The target is an LPXTG surface protein from Staphylococcus aureus, possibly a single domain of it: MQKLKRAKNAEIAKIEAIQPATTTKDDAKQAITTKANERKAAIAQTQDITAEEIAAANADVDNAVTQANSNIEAANSQNDVDQAKTTGETSIDQVTQQLIKKQLHVMKSQQF

The starting antibody Fv, numbered sequentially along each chain, is: VH: EVQLVESGGGLVQPGGSLRLSCAASGFTFSKFYMSWVRQAPGKGLEWVSLISSKGSRIYYADSVKGRFTISRDNSKNTLYLQMNSLRAEDTAVYYCARVRKLILYYIIDVWGQGTLVTVSS VL: DIQMTQSPSSLSASVGDRVTITCQASQDIYSGLNWYQQKPGKAPKLLIYDADTLWTGVPSRFSGSGSGTDFTFTISSLQPEDIATYYCQQGYSIPLTFGQGTKVEIK

The predicted pose of the binder on its target:
């Protein structure tokens, strides 16, 4: 009786260690939201882009968040959660990088 | 011709004060962030302070917080650095620098010639 | 704070040599790296911004590459007038920080 309970508890612990905890997925989604909010705040404070460009950039950030959260929720391992988070963070970064490249292009033009 | 010309450097005793000025010309001063960057003799570059185009955002290196005050007068096209409680480690050439502010990105695109501050007993 | 580590601290090369300087950031700075040249007794000047984009009037023998944390600056064919100290600088986070510099000399 006691030997069987310990063997069963050990197997349960192994299974629980393999599958990502709900708080791990929630932490990844929170990191995505935090980064999105920081980038939206930076975009909103920029004076050298149009209101239309700001709105488009904010929509692109929202789409990246939606896709990242979907990928995180679908993940079946800690490695897949981490990869989905990193991919989502990269997508959000690309929005601000595209705007930075536009500002740099304007800066090049002003040198001539 | 974009130019930045620093002045006000000199020899001062520890605990003393100096005020540096930087006269800007050849560009619309009020549209740019400005910075002070210093270089101790024989050493590398160290960022000191940054001020936004309107003066509403100001940043300092930890090594100078509470002792140095950056300011600007956009009607005179002039940047200032008030340096108080000077220490021997503040001895450096101080460069005035023009900064382009992008989203999450700063570029120093014009430097002045520098003015030497020597803090020695 | 983001630390910038340059390598090497100094180098000697012959005219016509390819010179390579590396710069490593302690955290991701994307492409937000600038390179400056400081000739002896002179103020620094901007050579490269956004990791790989030459500033106006900079000779094409200068180039930069990299993103994230690892960056490279190259002089394709060293000239006598390139004797200087070269600095990388990250522009993404306050405080703005510089590498310690690389002194380039002619043999």
């Amino acid at each position: 009786m006691q030997k069987l309970k310990r063997a069963k508890n050990a197997e349960i612990a192994k299974i629980e260690a393999i599958q990502p905890a709900t708080t791990t997925k929630d932490d990844a989604k929170q990191a995505i939201t935090t980064k999105a909010n920081e980038r939206k705040a930076a975009i909103a404070q920029t004076q050298d882009i149009t209101a239309e460009e700001i709105a488009a950039a904010n929509a692109d950030v929202d789409n990246a968040v939606t896709q990242a959260n979907s990928n995180i929720e679908a993940a079946n391992s800690q490695n897949d959660v981490d990869q989905a988070k990193t991919t989502g963070e990269t997508s959000i970064d690309q929005v601000t990088q595209q705007l930075i490249k536009k500002q740099l292009h304007v800066m090049k033009s002003q040198q001539f | 011709e974009v130019q930045l010309v620093e002045s006000g450097g000199g020899l001062v005793q520890p605990g003393g004060s100096l005020r540096l000025s930087c006269a800007a010309s050849g560009f619309t001063f009020s549209k740019f962030y400005m910075s002070w960057v210093r270089q101790a003799p024989g050493k590398g570059l160290e960022w000191v302070s940054l001020i936004s185009s309107k003066g509403s955002r100001i940043y300092y290196a930890d090594s100078v917080k509470g002792r140095f005050t950056i300011s600007r007068d956009n009607s005179k096209n002039t940047l200032y650095l008030q340096m108080n409680s000077l220490r021997a480690e503040d001895t450096a050439v101080y460069y005035c620098a023009r900064v382009r502010k992008l989203i999450l990105y700063y570029i120093i695109d014009v430097w002045g010639q520098g003015t030497l501050v020597t803090v020695s007993s | 704070d983001i630390q910038m580590t340059q390598s090497p601290s100094s180098l000697s090369a012959s005219v016509g040599d390819r010179v390579t300087i590396t710069c490593q950031a302690s955290q991701d700075i994307y492409s937000g790296l600038n390179w400056y040249q400081q000739k002896p007794g002179k103020a620094p000047k901007l050579l490269i911004y956004d990791a790989d984009t030459l500033w106006t009037g900079v000779p094409s023998r200068f180039s930069g590459s990299g993103s994230g944390t690892d960056f490279t600056f190259t002089i394709s064919s060293l000239q006598p007038e390139d004797i200087a100290t070269y600095y990388c600088q990250q522009g993404y986070s306050i405080p703005l920080t510089f590498g310690q510099g690389t002194k380039v000399e002619i043999k």

The structures and binding effects here are all computational predictions, with no experimental measurements behind them.

Does light G32L, at a CDR-L1 glycine with no steady target contact, make the binder less effective? No, it is predicted to be far more effective, and this mutant becomes the parent. The leucine rests against the target's Ile100, and light Asp50 gains a salt bridge to target Lys108. Having a side chain here may fill a gap or steady the loop.

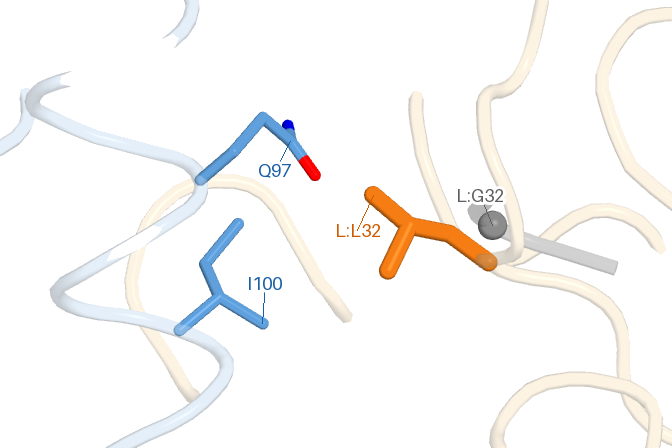
Light G32L is shown near target Gln97 and Ile100, with the old side chain gray, the new one orange and target residues blue. Dashes in these pictures mark polar contacts in a single prediction; the text counts only contacts that most of the models share.

Heavy Arg57 in CDR-H2 hydrogen-bonds to target Gln45, while light Asp50 in CDR-L2 touches target Leu104 and pairs with Lys108. Do heavy R57H and light D50M cost us any binding? Yes, predicted binding falls, and the parent stays. The histidine makes no steady contact, and the methionine meets target Ile100 and Leu104 but cannot form a salt bridge. Either lost polar link could be responsible.

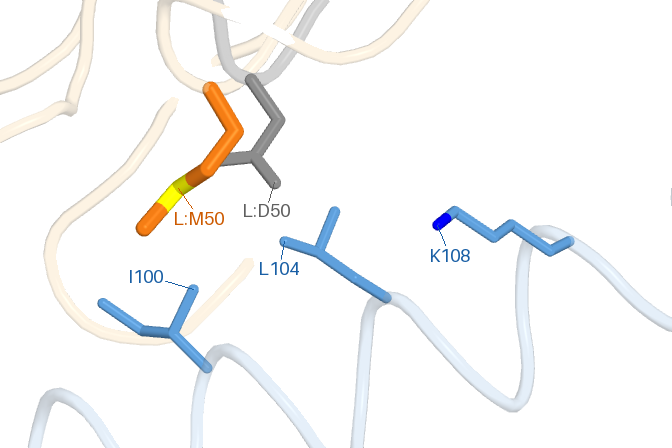
Light D50M is shown with target Ile100, Leu104 and Lys108.

Heavy Ile103 in CDR-H3 contacts target Thr46, Thr96, Leu99, Ile100 and Gln103, and light Trp55 in CDR-L2 lies against target Met107 and Gln111. Would a mutant with heavy I103V and light W55K bind better or worse? Better, the model predicts, so both swaps carry forward. The valine reaches target Ala42, its backbone hydrogen bond moves from Gln103 to Thr46, and the lysine meets target Phe112. Less bulk may let the loops settle closer, though neither swap is tested alone.

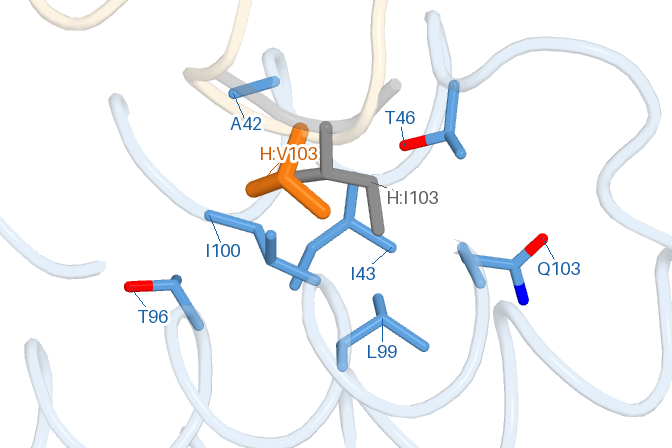
Heavy I103V is shown among target Ala42, Ile43, Thr46, Thr96, Leu99, Ile100 and Gln103.

Heavy Lys31 in CDR-H1 bonds through its backbone to target Gln47, and light framework Tyr49 touches target Leu104 and Phe112. Do heavy K31Q and light Y49W render the binder less effective? Yes, far less in the prediction, and both are dropped. The glutamine only grazes Gln47, while the tryptophan adds target Met107 and Lys108. Its larger ring may disturb the fit, since heavy Tyr105 loses target Ile100.

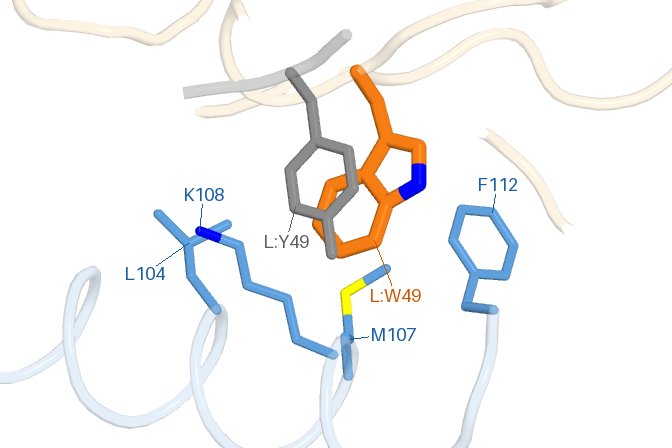
Light Y49W is shown with target Leu104, Met107, Lys108 and Phe112.

Heavy Leu104 in CDR-H3 touches target Arg39 and Ala42, and light Tyr49 touches target Leu104 and Phe112. Is there a cost to heavy L104I with light Y49F? No, computed binding holds, and the parent is kept. The isoleucine retains only Arg39, while the phenylalanine adds target Met107. Both swaps are conservative, and the tyrosine hydroxyl appears dispensable.

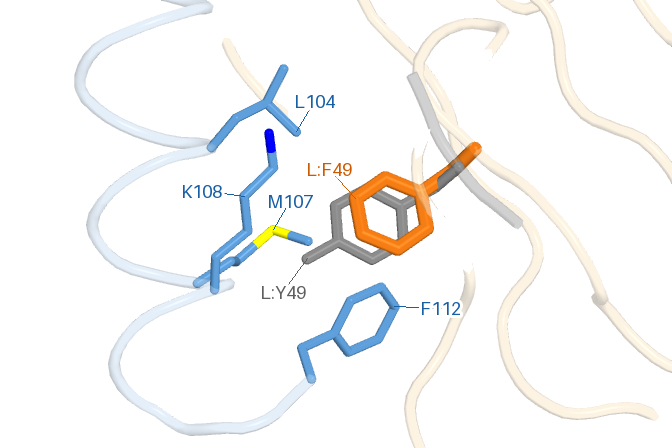
Light Y49F is shown beside target Leu104, Met107, Lys108 and Phe112.

Heavy Arg100 in CDR-H3 lies against target Met107 and Phe112, and light Lys55 also meets Phe112. Would heavy R100I with light K55Y bind better or worse than the parent? Worse, by prediction, so neither is kept. The isoleucine holds only Met107, and the tyrosine merely brushes target Gln111. Both positions let go of Phe112, which may explain the decline.

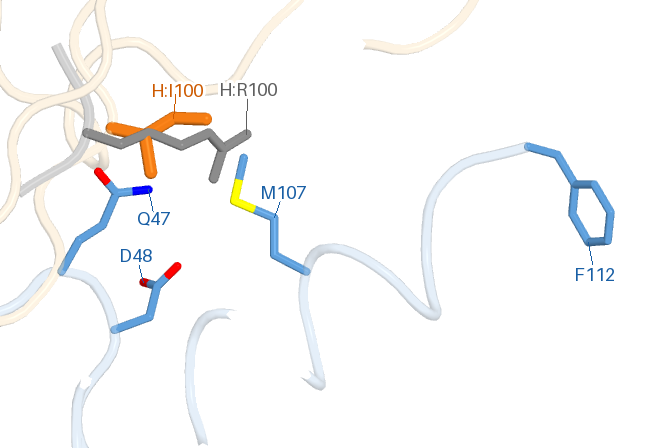
Heavy R100I is shown with target Gln47, Asp48, Met107 and Phe112.

Heavy Arg57 now rests on target Gln45, and heavy Leu102 in CDR-H3 contacts target Gln103, Leu104 and Met107. Do heavy R57T and L102I make the binder less effective? No, it is modelled as more effective, and this is the new parent. The threonine hardly reaches Gln45, which heavy Lys101 now hydrogen-bonds, and the isoleucine contacts target Thr46, Ile100 and Gln103. Its branched shape may suit that spot, but the credit belongs to the pair.

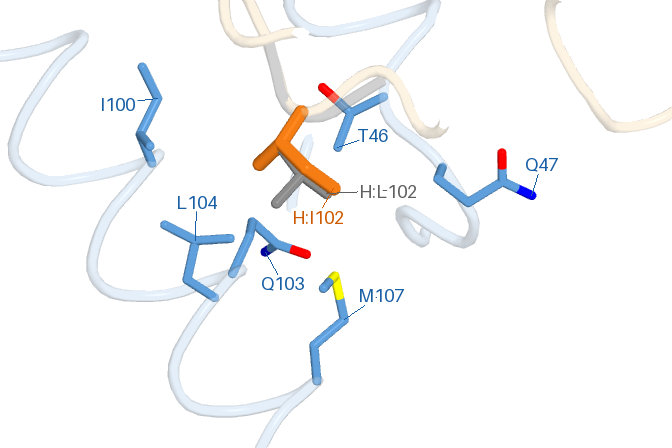
Heavy L102I is shown among target Thr46, Gln47, Ile100, Gln103, Leu104 and Met107.

Does light L32N, replacing the leucine against target Ile100, cost any binding? No, predicted binding is about level, and leucine stays. The asparagine only skims target Gln97 and Ile100, so this parent apparently does not depend on a hydrophobic contact here.

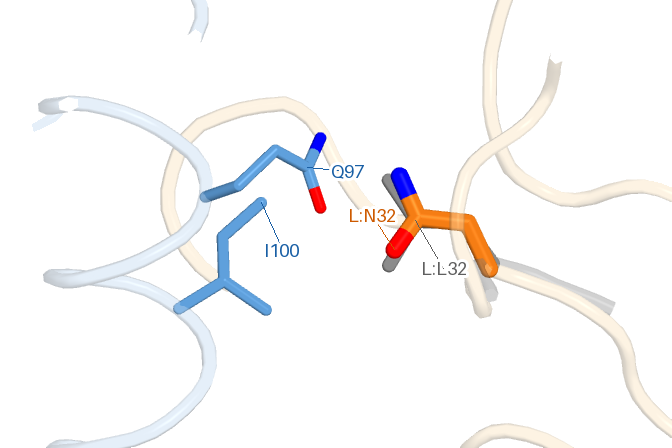
Light L32N is shown near target Gln97 and Ile100.

Would heavy R100L, replacing the arginine against target Met107 and Phe112, bind better or worse? Neither; it is predicted to bind about the same and is not adopted. The leucine keeps Phe112 and trades Met107 for target Gln47, suggesting that the positive charge is unnecessary.

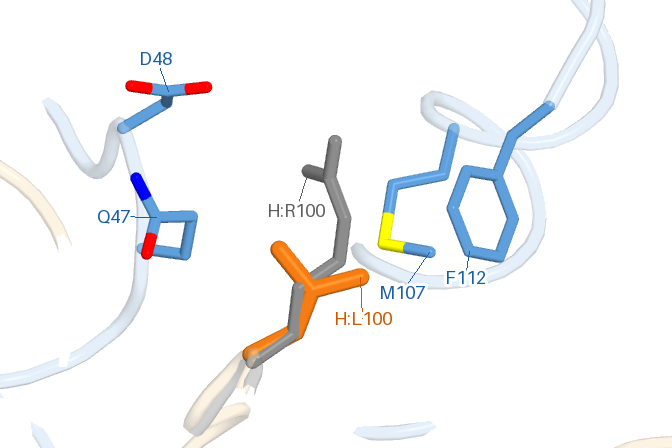
Heavy R100L is shown with target Gln47, Asp48, Met107 and Phe112.

Heavy Tyr105 in CDR-H3 covers target Ile100 and Leu104. Does heavy Y105K render the binder less effective? Yes, predicted binding drops sharply, so tyrosine remains. The lysine keeps only Leu104, and neighboring heavy Ile102 and Val103 lose target Thr46 and Ile43, respectively. A flexible, charged chain probably cannot replace a ring that covers this hydrophobic patch and braces the loop.

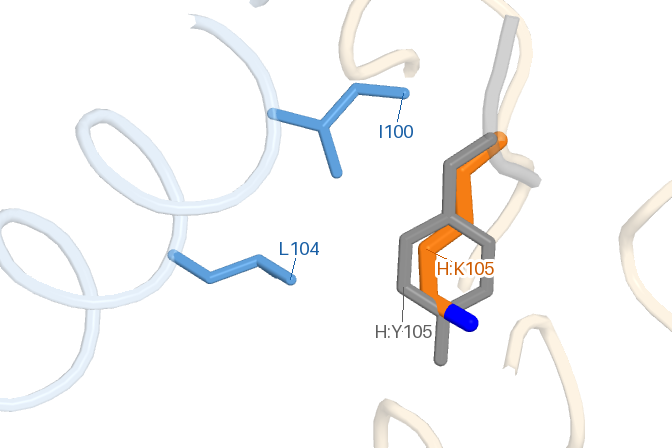
Heavy Y105K is shown against target Ile100 and Leu104.

In CDR-H3, heavy Leu104 touches target Arg39 and Thr96, and heavy Asp109 touches target Phe112. Do heavy L104D and D109I cost us anything? Yes, the model loses binding, and the parent stands. The new aspartate forms a salt bridge with Arg39 but gives up Thr96, and the isoleucine has no steady contact. The charge pair seemingly cannot repay the lost packing.

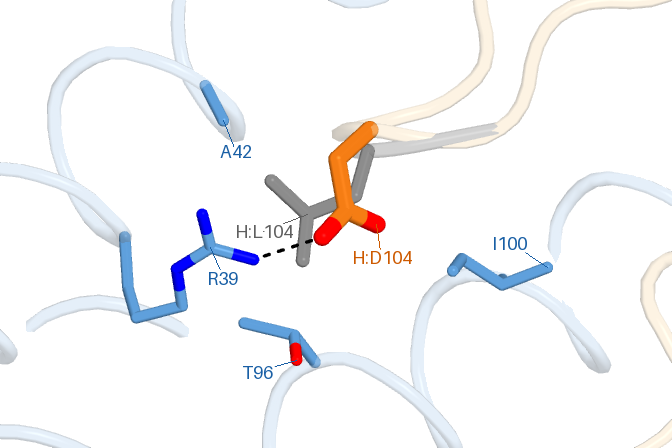
Heavy L104D is shown with target Arg39, Ala42, Thr96 and Ile100.

Would light L32T, at the leucine touching target Ile100, bind better or worse? About the same in the model, so leucine is retained. The threonine makes no steady target contact, so the contacts alone do not explain the large predicted gain from replacing glycine.

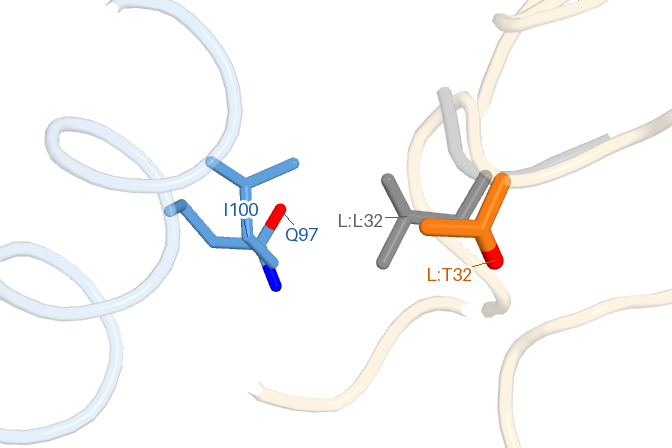
Light L32T is shown near target Gln97 and Ile100.

Heavy Arg100 and light Tyr49 both contact target Met107 and Phe112, and the tyrosine also reaches target Leu104. Do heavy R100F and light Y49I make the binder less effective? Yes, according to the prediction, and both are discarded. The phenylalanine meets target Gln47 and Met107, while the isoleucine holds only Phe112. Thinner coverage of this hydrophobic stretch is a plausible cause.

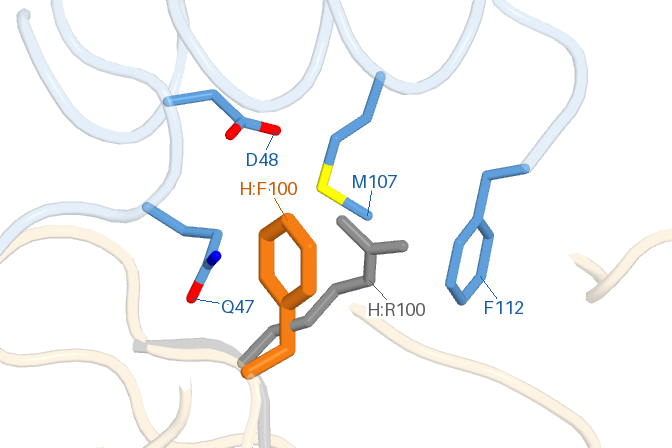
Heavy R100F is shown with target Gln47, Asp48, Met107 and Phe112.

Does light T53K, at a CDR-L2 threonine touching target Lys108, cost any binding? No, computed binding holds, and the parent is unchanged. The new lysine sits near the like charge of target Lys101, perhaps tolerated because water screens the repulsion.

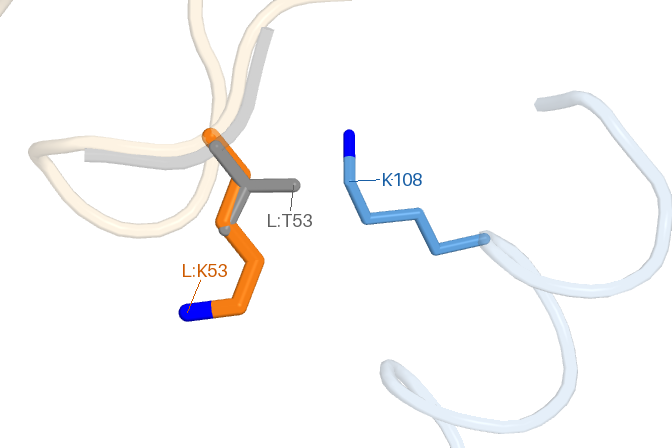
Light T53K is shown beside target Lys108.

Would heavy V100 do better or worse, with R100V replacing the arginine on target Met107 and Phe112? Neither; predicted binding is similar, and arginine stays. The valine keeps both contacts and adds target Gln47, again suggesting that packing matters more than charge here.

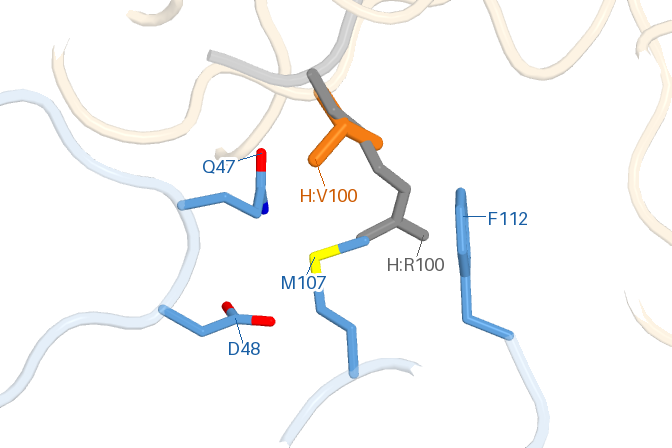
Heavy R100V is shown with target Gln47, Asp48, Met107 and Phe112.

The best design carries heavy R57T, L102I and I103V with light G32L and W55K, and is predicted to bind far better than the start: VH: EVQLVESGGGLVQPGGSLRLSCAASGFTFSKFYMSWVRQAPGKGLEWVSLISSKGSTIYYADSVKGRFTISRDNSKNTLYLQMNSLRAEDTAVYYCARVRKIVLYYIIDVWGQGTLVTVSS VL: DIQMTQSPSSLSASVGDRVTITCQASQDIYSLLNWYQQKPGKAPKLLIYDADTLKTGVPSRFSGSGSGTDFTFTISSLQPEDIATYYCQQGYSIPLTFGQGTKVEIK

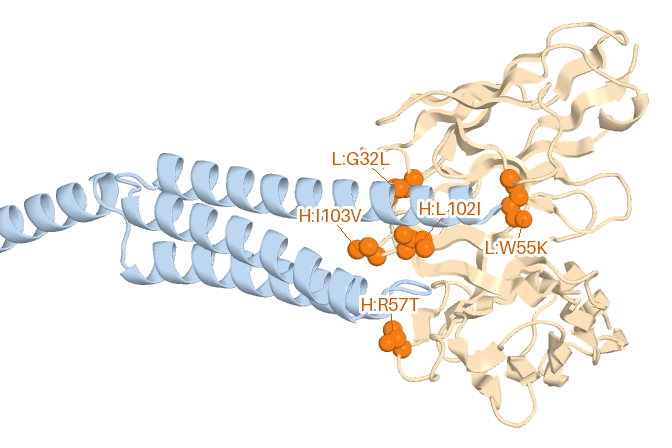
The final complex shows the target in pale blue, the binder in pale orange and the changed side chains as orange spheres.

The predictions favor a hydrophobic CDR-H3 against the target's helices: isoleucine at heavy 102, valine at 103, leucine or isoleucine at 104 and, most clearly, tyrosine at 105 over target Ile100 and Leu104. Light 32 does better with a side chain than with glycine, though it need not be hydrophobic.

Around target Met107 and Phe112, they favor tyrosine or phenylalanine at light 49, lysine at light 55, and arginine, leucine or valine at heavy 100. Polar links complete the modelled interface, with heavy Lys31, Tyr33 and Lys101 bonding to target Gln45 or Gln47, and light Asp50 pairing with target Lys101.

They argue against lysine at heavy 105. Less certainly, because these swaps come in pairs, they also disfavor aspartate at heavy 104, tryptophan or isoleucine at light 49, methionine at light 50, and changes that give up contact with target Phe112.